Side-chain replacements in a minibinder against a Bacteroidota transcriptional regulator

The binder covers a mostly helical surface of its target, a transcriptional regulator from Bacteroidota. The part near the target's N terminus is rich in charged and polar side chains, while later helices present aromatic and aliphatic ones, bordered by lysine and glutamate.

Target sequence: MKKLSKTEEQLMEYLWQKQTAYMKDLLEAYPDPKPASTTIATLLKRMIDKEMVGYHQRGNSREYYPKVSKNAYFSRKMKTIISDYFGNSAFQFASFFAKEISMTPEQWEELKKIVDSNLKKE

Starting binder, 84 residues: MSVVDRLEELRKELEEEFPGSFLAGTAAYVVKQAVKNGRYRYASRLIDASKEAMEKAPKTQSPEIRAETVLEAAEKVMEEEKKQ

Here is the predicted structure of the unmutated complex.
Amino acid sequence: MKKLSKTEEQLMEYLWQKQTAYMKDLLEAYPDPKPASTTIATLLKRMIDKEMVGYHQRGNSREYYPKVSKNAYFSRKMKTIISDYFGNSAFQFASFFAKEISMTPEQWEELKKIVDSNLKKE
Amino acid sequence: MSVVDRLEELRKELEEEFPGSFLAGTAAYVVKQAVKNGRYRYASRLIDASKEAMEKAPKTQSPEIRAETVLEAAEKVMEEEKKQ
């Protein structure tokens, strides 16, 4: 899975919230001062090239949608953190975070998937 | 103020600003490991970089992106430490 830049992640967050969106909807999500529409178009092109965003042609407009769910994207980040900082041990990761922060049910479910995947690997 | 007190201060600030963030939590974990290993000047540099990143990260960005910036600042200090 390709990595998004921070500006791409911000746009992607708006798309995840909306699930489907036209350019106008994405622009409206930004706080003032809003970016130029050409800036958003460039970001969308990069994210399409990275297979993170798709679109349906709706007459003269494109309706954008996420090709990768927010959970799947951040699950990959969680796996990288576990590998880089916790010795590839999801148990050590979960033990630290259970003590230090409250995990959301969604985060807990993603961690369970990672643990199950590691149990299938030797 | 001791580095242990500064770590606890950082941990509380990160949880307040980024509740439930594993990215921010990982930054705190890195500092905690430096303190546990007695590397107090290194831990102090990690704390300083993390606090600076928290202050500088644009408030218009989502909490996740801002937390990522904090972790990246800590990672830069880690890389500098390895090179030294």

All structures here are computer models, and every binding outcome is a prediction drawn from them, not a measurement.

At the start, binder helix 2 lies against target Ile81, Tyr85 and several phenylalanines. Helix 4 and the loop before it meet target Lys6, Glu9 and Gln10, and that helix also reaches Tyr85. Each design is made from the baseline, the best design so far, and compared with it.

The first design changes binder threonine 26 to alanine, which is predicted to weaken binding. The threonine rests against target Ile81 and Tyr85, whereas the alanine variant cannot be placed reliably. A lone methyl group probably leaves this space underfilled. The starting sequence remains the baseline.

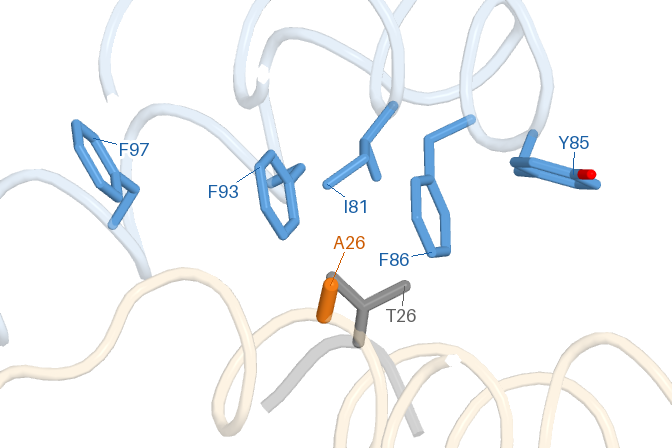
Binder threonine 26 to alanine, with the old side chain gray, the new one orange and target residues, including Ile81 and Tyr85, blue. Only one of the repeated predictions is pictured each time, with dashes for its possible hydrogen bonds; a bond that most other predictions lack is treated as absent in the text.

With binder isoleucine 65 to glutamate, predicted affinity is far lower. Isoleucine lies along target Lys6, Glu9 and Gln10, and the variant has no dependable docking position. Those polar residues have hydrocarbon stems, so glutamate may spoil a nonpolar contact while bringing negative charge close to Glu9. Isoleucine stays.

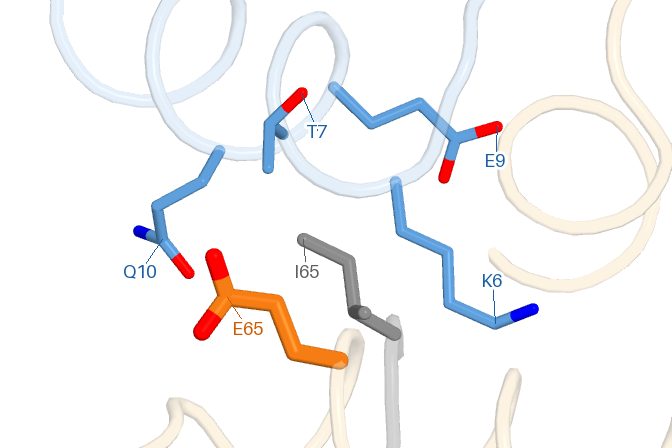
Binder isoleucine 65 to glutamate, overlaid on the earlier pose beside target Lys6, Glu9 and Gln10.

Changing binder glutamate 68 to glycine leaves predicted affinity about the same. The glutamate forms a salt bridge with target Lys77 but sits near the like charge of Glu9, while glycine only grazes target Lys6. Binder Glu64 also loses both an attraction and a repulsion. These losses may cancel, and the baseline is unchanged.

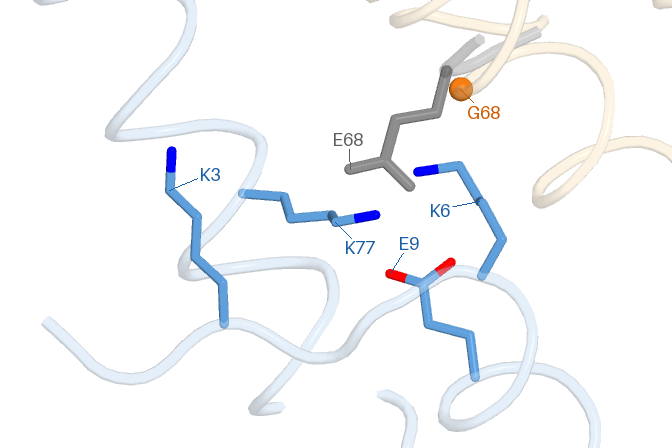
Binder glutamate 68 to glycine, near target Lys6, Glu9 and Lys77.

Binder threonine 26 to tryptophan is predicted to weaken binding. The fit against target Ile81 and Tyr85 gives way to an uncertain placement, suggesting that the large indole lacks room despite its hydrophobic surroundings. The replacement is dropped.

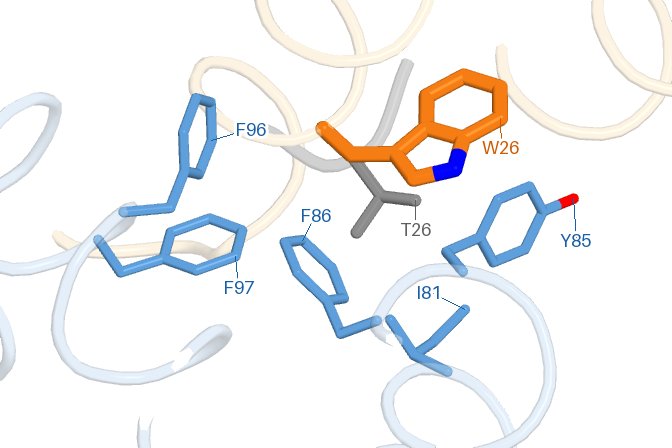
Binder threonine 26 to tryptophan, overlaid on the earlier pose among target Ile81, Tyr85 and Phe86.

Binder serine 62 to phenylalanine is predicted to strengthen binding. This loop residue keeps its backbone hydrogen bond to target Gln10, and its new ring settles against Gln10, Glu13 and Tyr14. Binder Thr60 also gains a backbone hydrogen bond to Gln10. The ring likely covers surface that serine cannot reach and may steady the loop. This design becomes the baseline.

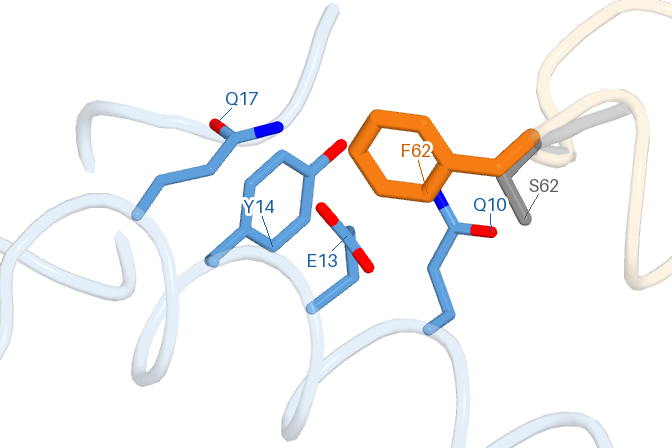
Binder serine 62 to phenylalanine, with target Gln10, Glu13, Tyr14 and Gln17.

The next design combines binder leucine 23 to glutamate, alanine 28 to tyrosine and glutamate 72 to aspartate, and predicted affinity is higher. In helix 2, Glu23 keeps leucine's contact with target Ile81 and adds a salt bridge to Lys77. Tyr28 reaches target Phe96, where alanine had no lasting partner. In helix 4, Asp72 preserves the salt bridge to target Lys6. Either the new charge pair or the aromatic contact could help, but their effects are not separated and neighboring contacts also rearrange. All three replacements enter the baseline.

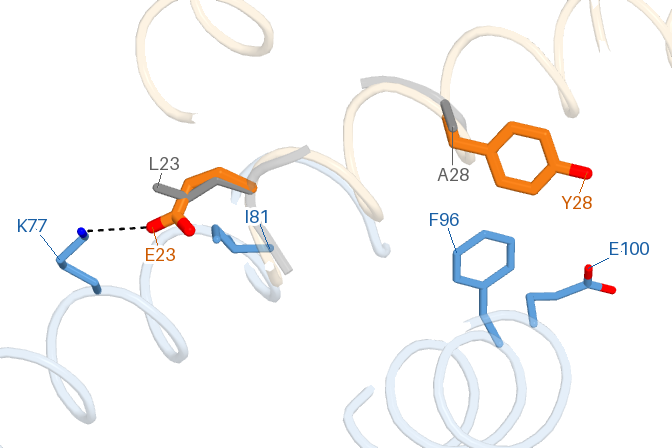
Binder leucine 23 to glutamate and alanine 28 to tyrosine, with target Lys77, Ile81 and Phe96.

Together, binder phenylalanine 22 to tyrosine, tyrosine 28 to isoleucine and tyrosine 29 to valine are predicted to weaken binding greatly. The binder adopts a different pose. Position 22 leaves a cluster including target Met78, Phe93 and Phe97 and only brushes Ser75 and Met78. Position 28 loses target Phe96, and position 29 loses Phe86, Phe96 and a hydrogen bond to Gln92. Short branched side chains, which also suit helices less well, may be poor substitutes for the adjacent rings. The baseline stands.

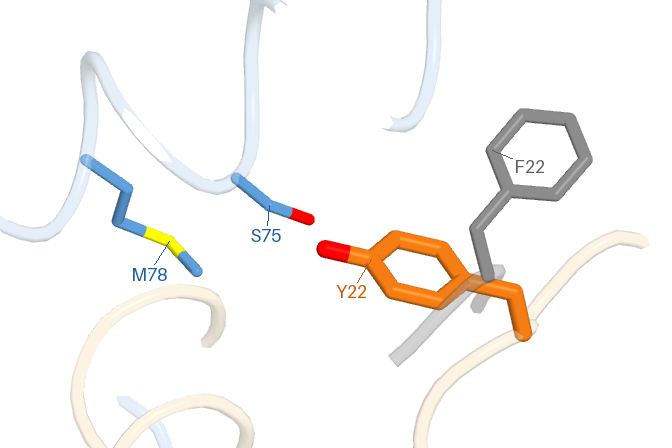
Binder phenylalanine 22 to tyrosine near target Ser75 and Met78, with the old binder superimposed on the new pose.

For binder threonine 26 to methionine, predicted affinity falls sharply. The baseline threonine touches target Ile81, Tyr85 and Phe86, but methionine yields no trustworthy complex. Since smaller and larger side chains both fare worse, the site seems to favor threonine's compact, branched shape, which is retained.

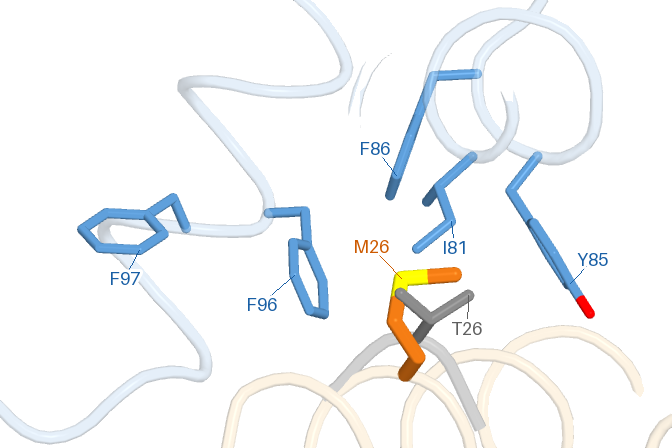
Binder threonine 26 to methionine, among target Ile81, Tyr85 and Phe86.

A design with binder glutamate 15 to isoleucine, glutamate 68 to leucine and glutamate 75 to lysine has much lower predicted affinity. In helix 1, position 15 trades a hydrogen bond to target Ser102 for contact with Ile101. Leu68 meets target Lys6 instead of pairing with Lys77, and Lys75 loses the hydrogen bond to target Tyr85. The pose shifts, perhaps because these polar links jointly align the binder. None is carried forward.

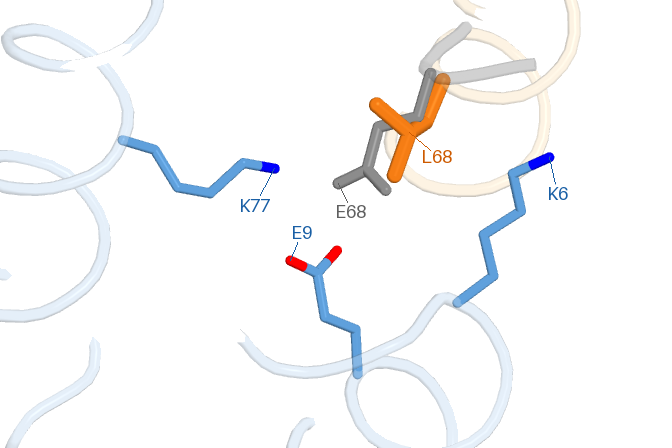
Binder glutamate 68 to leucine, near target Lys6, Glu9 and Lys77.

Combining binder glycine 20 to alanine, isoleucine 65 to leucine and glutamate 68 to phenylalanine is predicted to weaken binding severely. The binder docks differently. Loop residue 20 loses its backbone hydrogen bond to target Gln107, and Leu65 moves from target Lys6 toward Glu13. Phe68 gives up the salt bridge and lies against a patch including target Trp16, Tyr73 and Phe74. Its new contacts apparently do not compensate for the disturbed arrangement, and the baseline holds.

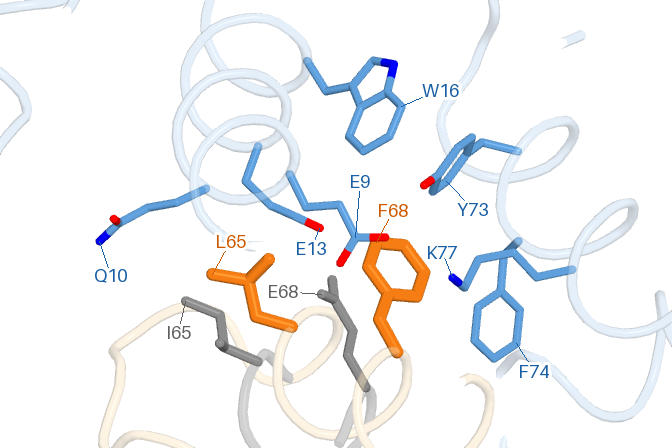
Binder glutamate 68 to phenylalanine and isoleucine 65 to leucine near target Glu9, Trp16 and Phe74, with the old binder superimposed on the new pose.

After binder tyrosine 28 to valine and lysine 32 to leucine, predicted affinity is far lower. The original residues supply ring contact with target Phe96 and a salt bridge to Glu100, and without them the binder's position is unresolved. Valine's short reach and leucine's lack of charge could each contribute. Both are set aside.

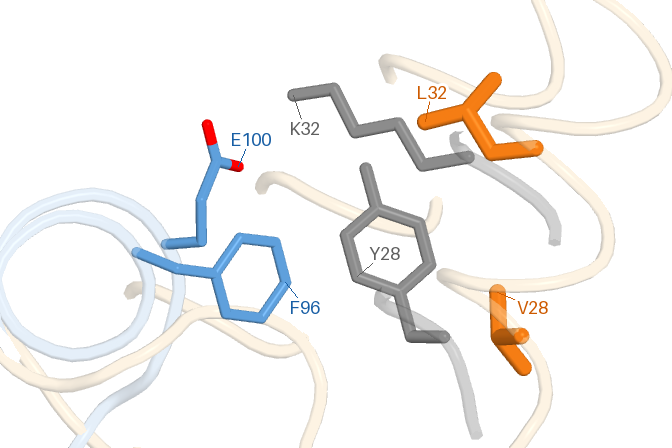
Binder tyrosine 28 to valine and lysine 32 to leucine, overlaid on the earlier pose beside target Phe96 and Glu100.

Pairing binder tyrosine 29 to phenylalanine with glutamate 64 to histidine raises predicted affinity. Phe29 stays against target Phe86 and Phe96 without the hydrogen bond to Gln92. His64 rests on target Glu13, whereas glutamate only skimmed Phe74. Elsewhere, binder Phe22 gains target Leu111 and Ile114, and binder Pro19 takes over from Gly20 in bonding to target Gln107. A less polar ring among phenylalanines, or less negative charge near Glu13, could explain the gain. The pair joins the baseline.

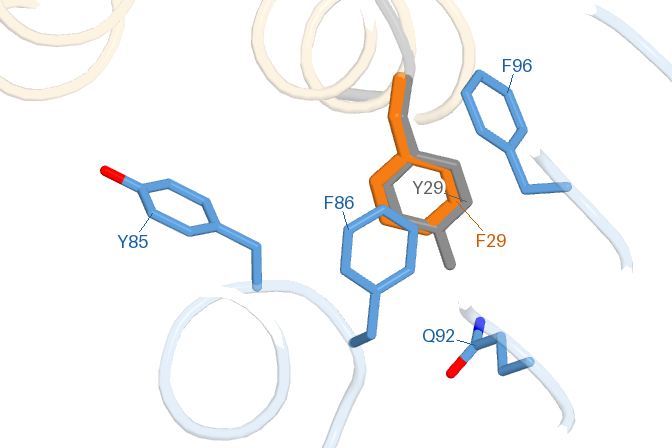
Binder tyrosine 29 to phenylalanine, with target Phe86, Gln92 and Phe96.

Binder phenylalanine 22 to glutamine, phenylalanine 29 to tryptophan and isoleucine 65 to valine are jointly predicted to weaken binding greatly. No reliable arrangement emerges. Polar glutamine seems ill suited to target Met78, Phe93 and Phe97, but tryptophan might also crowd Phe86 and Phe96, and valine might cover less of Lys6, Glu9 and Gln10. The baseline is kept.

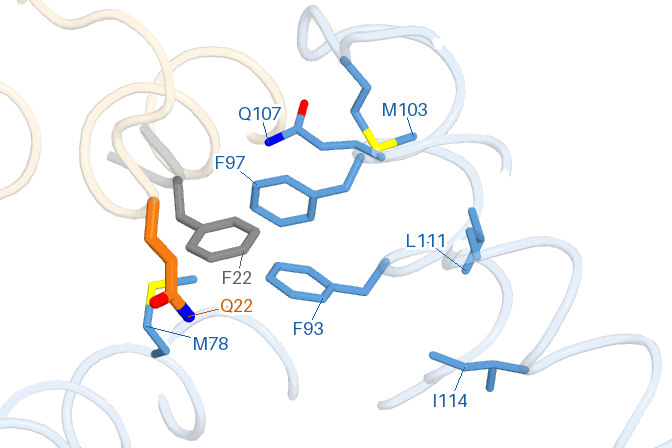
Binder phenylalanine 22 to glutamine, among target Met78, Phe93, Phe97 and Leu111.

With binder glutamate 15 to tyrosine, glycine 25 to valine and glutamate 68 to lysine, predicted affinity drops steeply. The glutamates had linked to target Ser102 and Lys77, and Gly25 lay lightly against target Phe96, Phe97 and Ile101. Valine may not fit where helix 2 approaches so closely, though the model is too uncertain to single out a cause. The design is discarded.

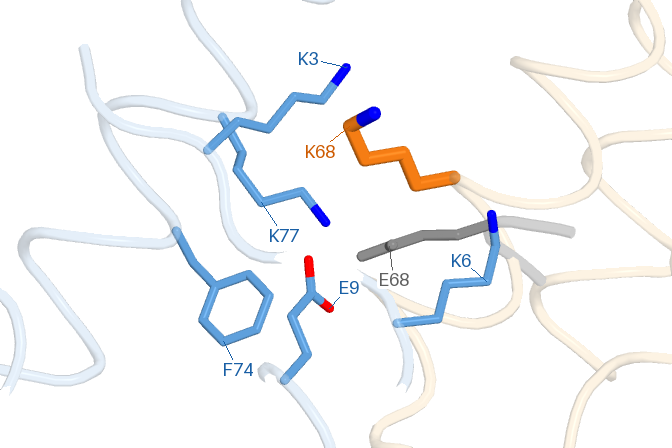
Binder glutamate 68 to lysine, overlaid on the earlier pose near target Lys6, Glu9 and Lys77.

On its own, binder phenylalanine 22 to tyrosine leaves predicted affinity essentially unchanged. The ring still meets target Met78, Phe93 and Phe97, exchanging Leu111 and Ile114 for contact with Gln107 and a hydrogen bond to Glu110. This tolerance suggests that the earlier loss involving Tyr22 owed more to positions 28 and 29, although the baseline has since changed. Phenylalanine stays.

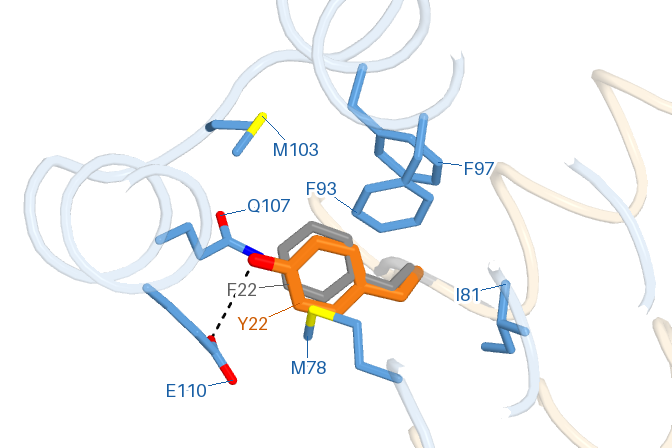
Binder phenylalanine 22 to tyrosine, with target Met78, Phe93, Phe97 and Glu110.

Binder threonine 26 to alanine plus threonine 69 to glutamate gives much lower predicted affinity. Ala26 keeps target Tyr85 but loses Ile81 and Phe86, while Glu69 in helix 4 turns a faint contact with target Lys6 into a salt bridge. The lost packing agrees with the result for alanine alone, and Glu69 may carry a cost of its own. Neither is adopted.

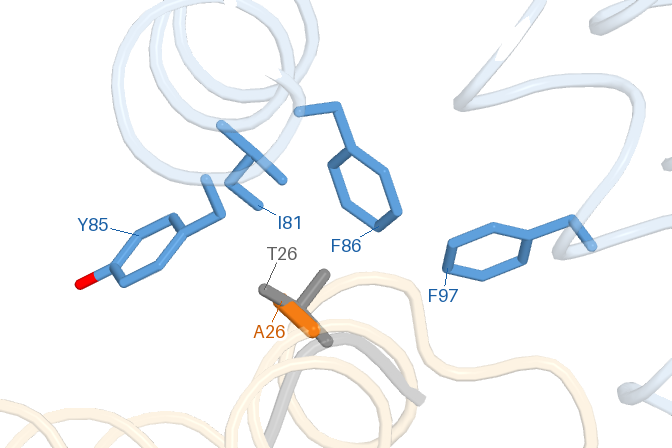
Binder threonine 26 to alanine, beside target Ile81, Tyr85, Phe86 and Phe97.

Changing binder tyrosine 28 to methionine is predicted to weaken binding greatly. The side chain leaves target Phe96 for Trp108 and Leu111, the pose shifts, and binder Phe22 loses target Leu111 and Ile114. A rigid ring against Phe96 probably positions helix 2 better than a flexible chain does. Tyrosine remains.

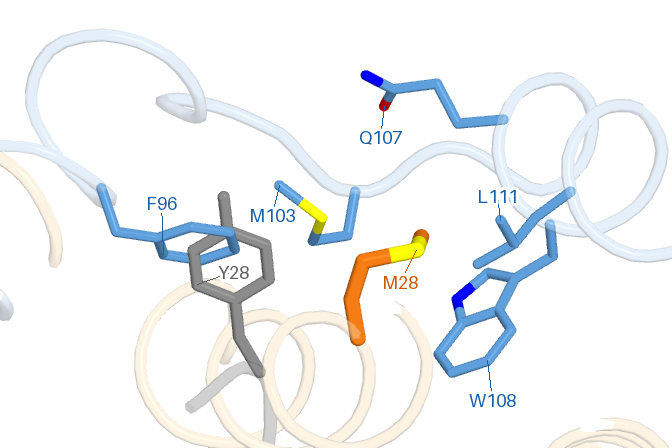
Binder tyrosine 28 to methionine near target Phe96, Trp108 and Leu111, with the old binder superimposed on the new pose.

The best design overall carries leucine 23 to glutamate, alanine 28 to tyrosine, tyrosine 29 to phenylalanine, serine 62 to phenylalanine, glutamate 64 to histidine and glutamate 72 to aspartate. Its interface is modeled with confidence, and its predicted affinity is far higher than the starting binder's.

Final sequence: MSVVDRLEELRKELEEEFPGSFEAGTAYFVVKQAVKNGRYRYASRLIDASKEAMEKAPKTQFPHIRAETVLDAAEKVMEEEKKQ

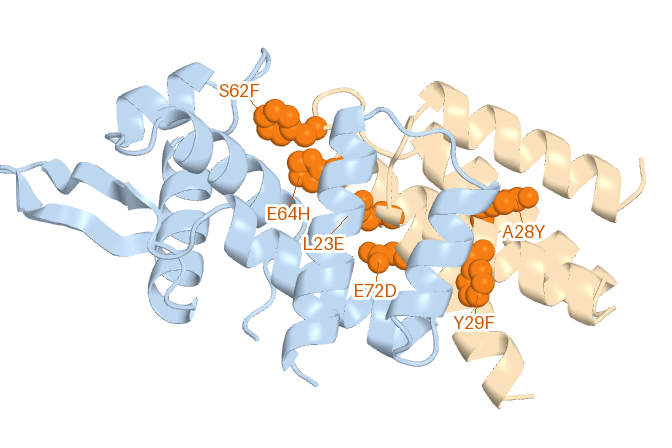
The final complex, with the target pale blue, the binder pale orange and side chains that differ from the start as orange spheres.

Against this target, the predictions favor an aromatic face on binder helix 2: phenylalanine or tyrosine at 22 for target Met78, Phe93 and Phe97, tyrosine at 28 for Phe96, and a phenylalanine-sized ring at 29 for Phe86 and Phe96. Compact threonine at 26 suits target Ile81 and Tyr85. At the target's N-terminal helix, they favor phenylalanine at binder position 62 and nonpolar isoleucine at 65. The best design also has histidine at 64 and salt bridges from binder Lys32 and Asp72 to target Glu100 and Lys6, respectively, though none is tested alone. The predictions argue against shrinking or enlarging residue 26, removing the ring at 28, placing an acid at 65, or accepting new contacts at the cost of the established pose.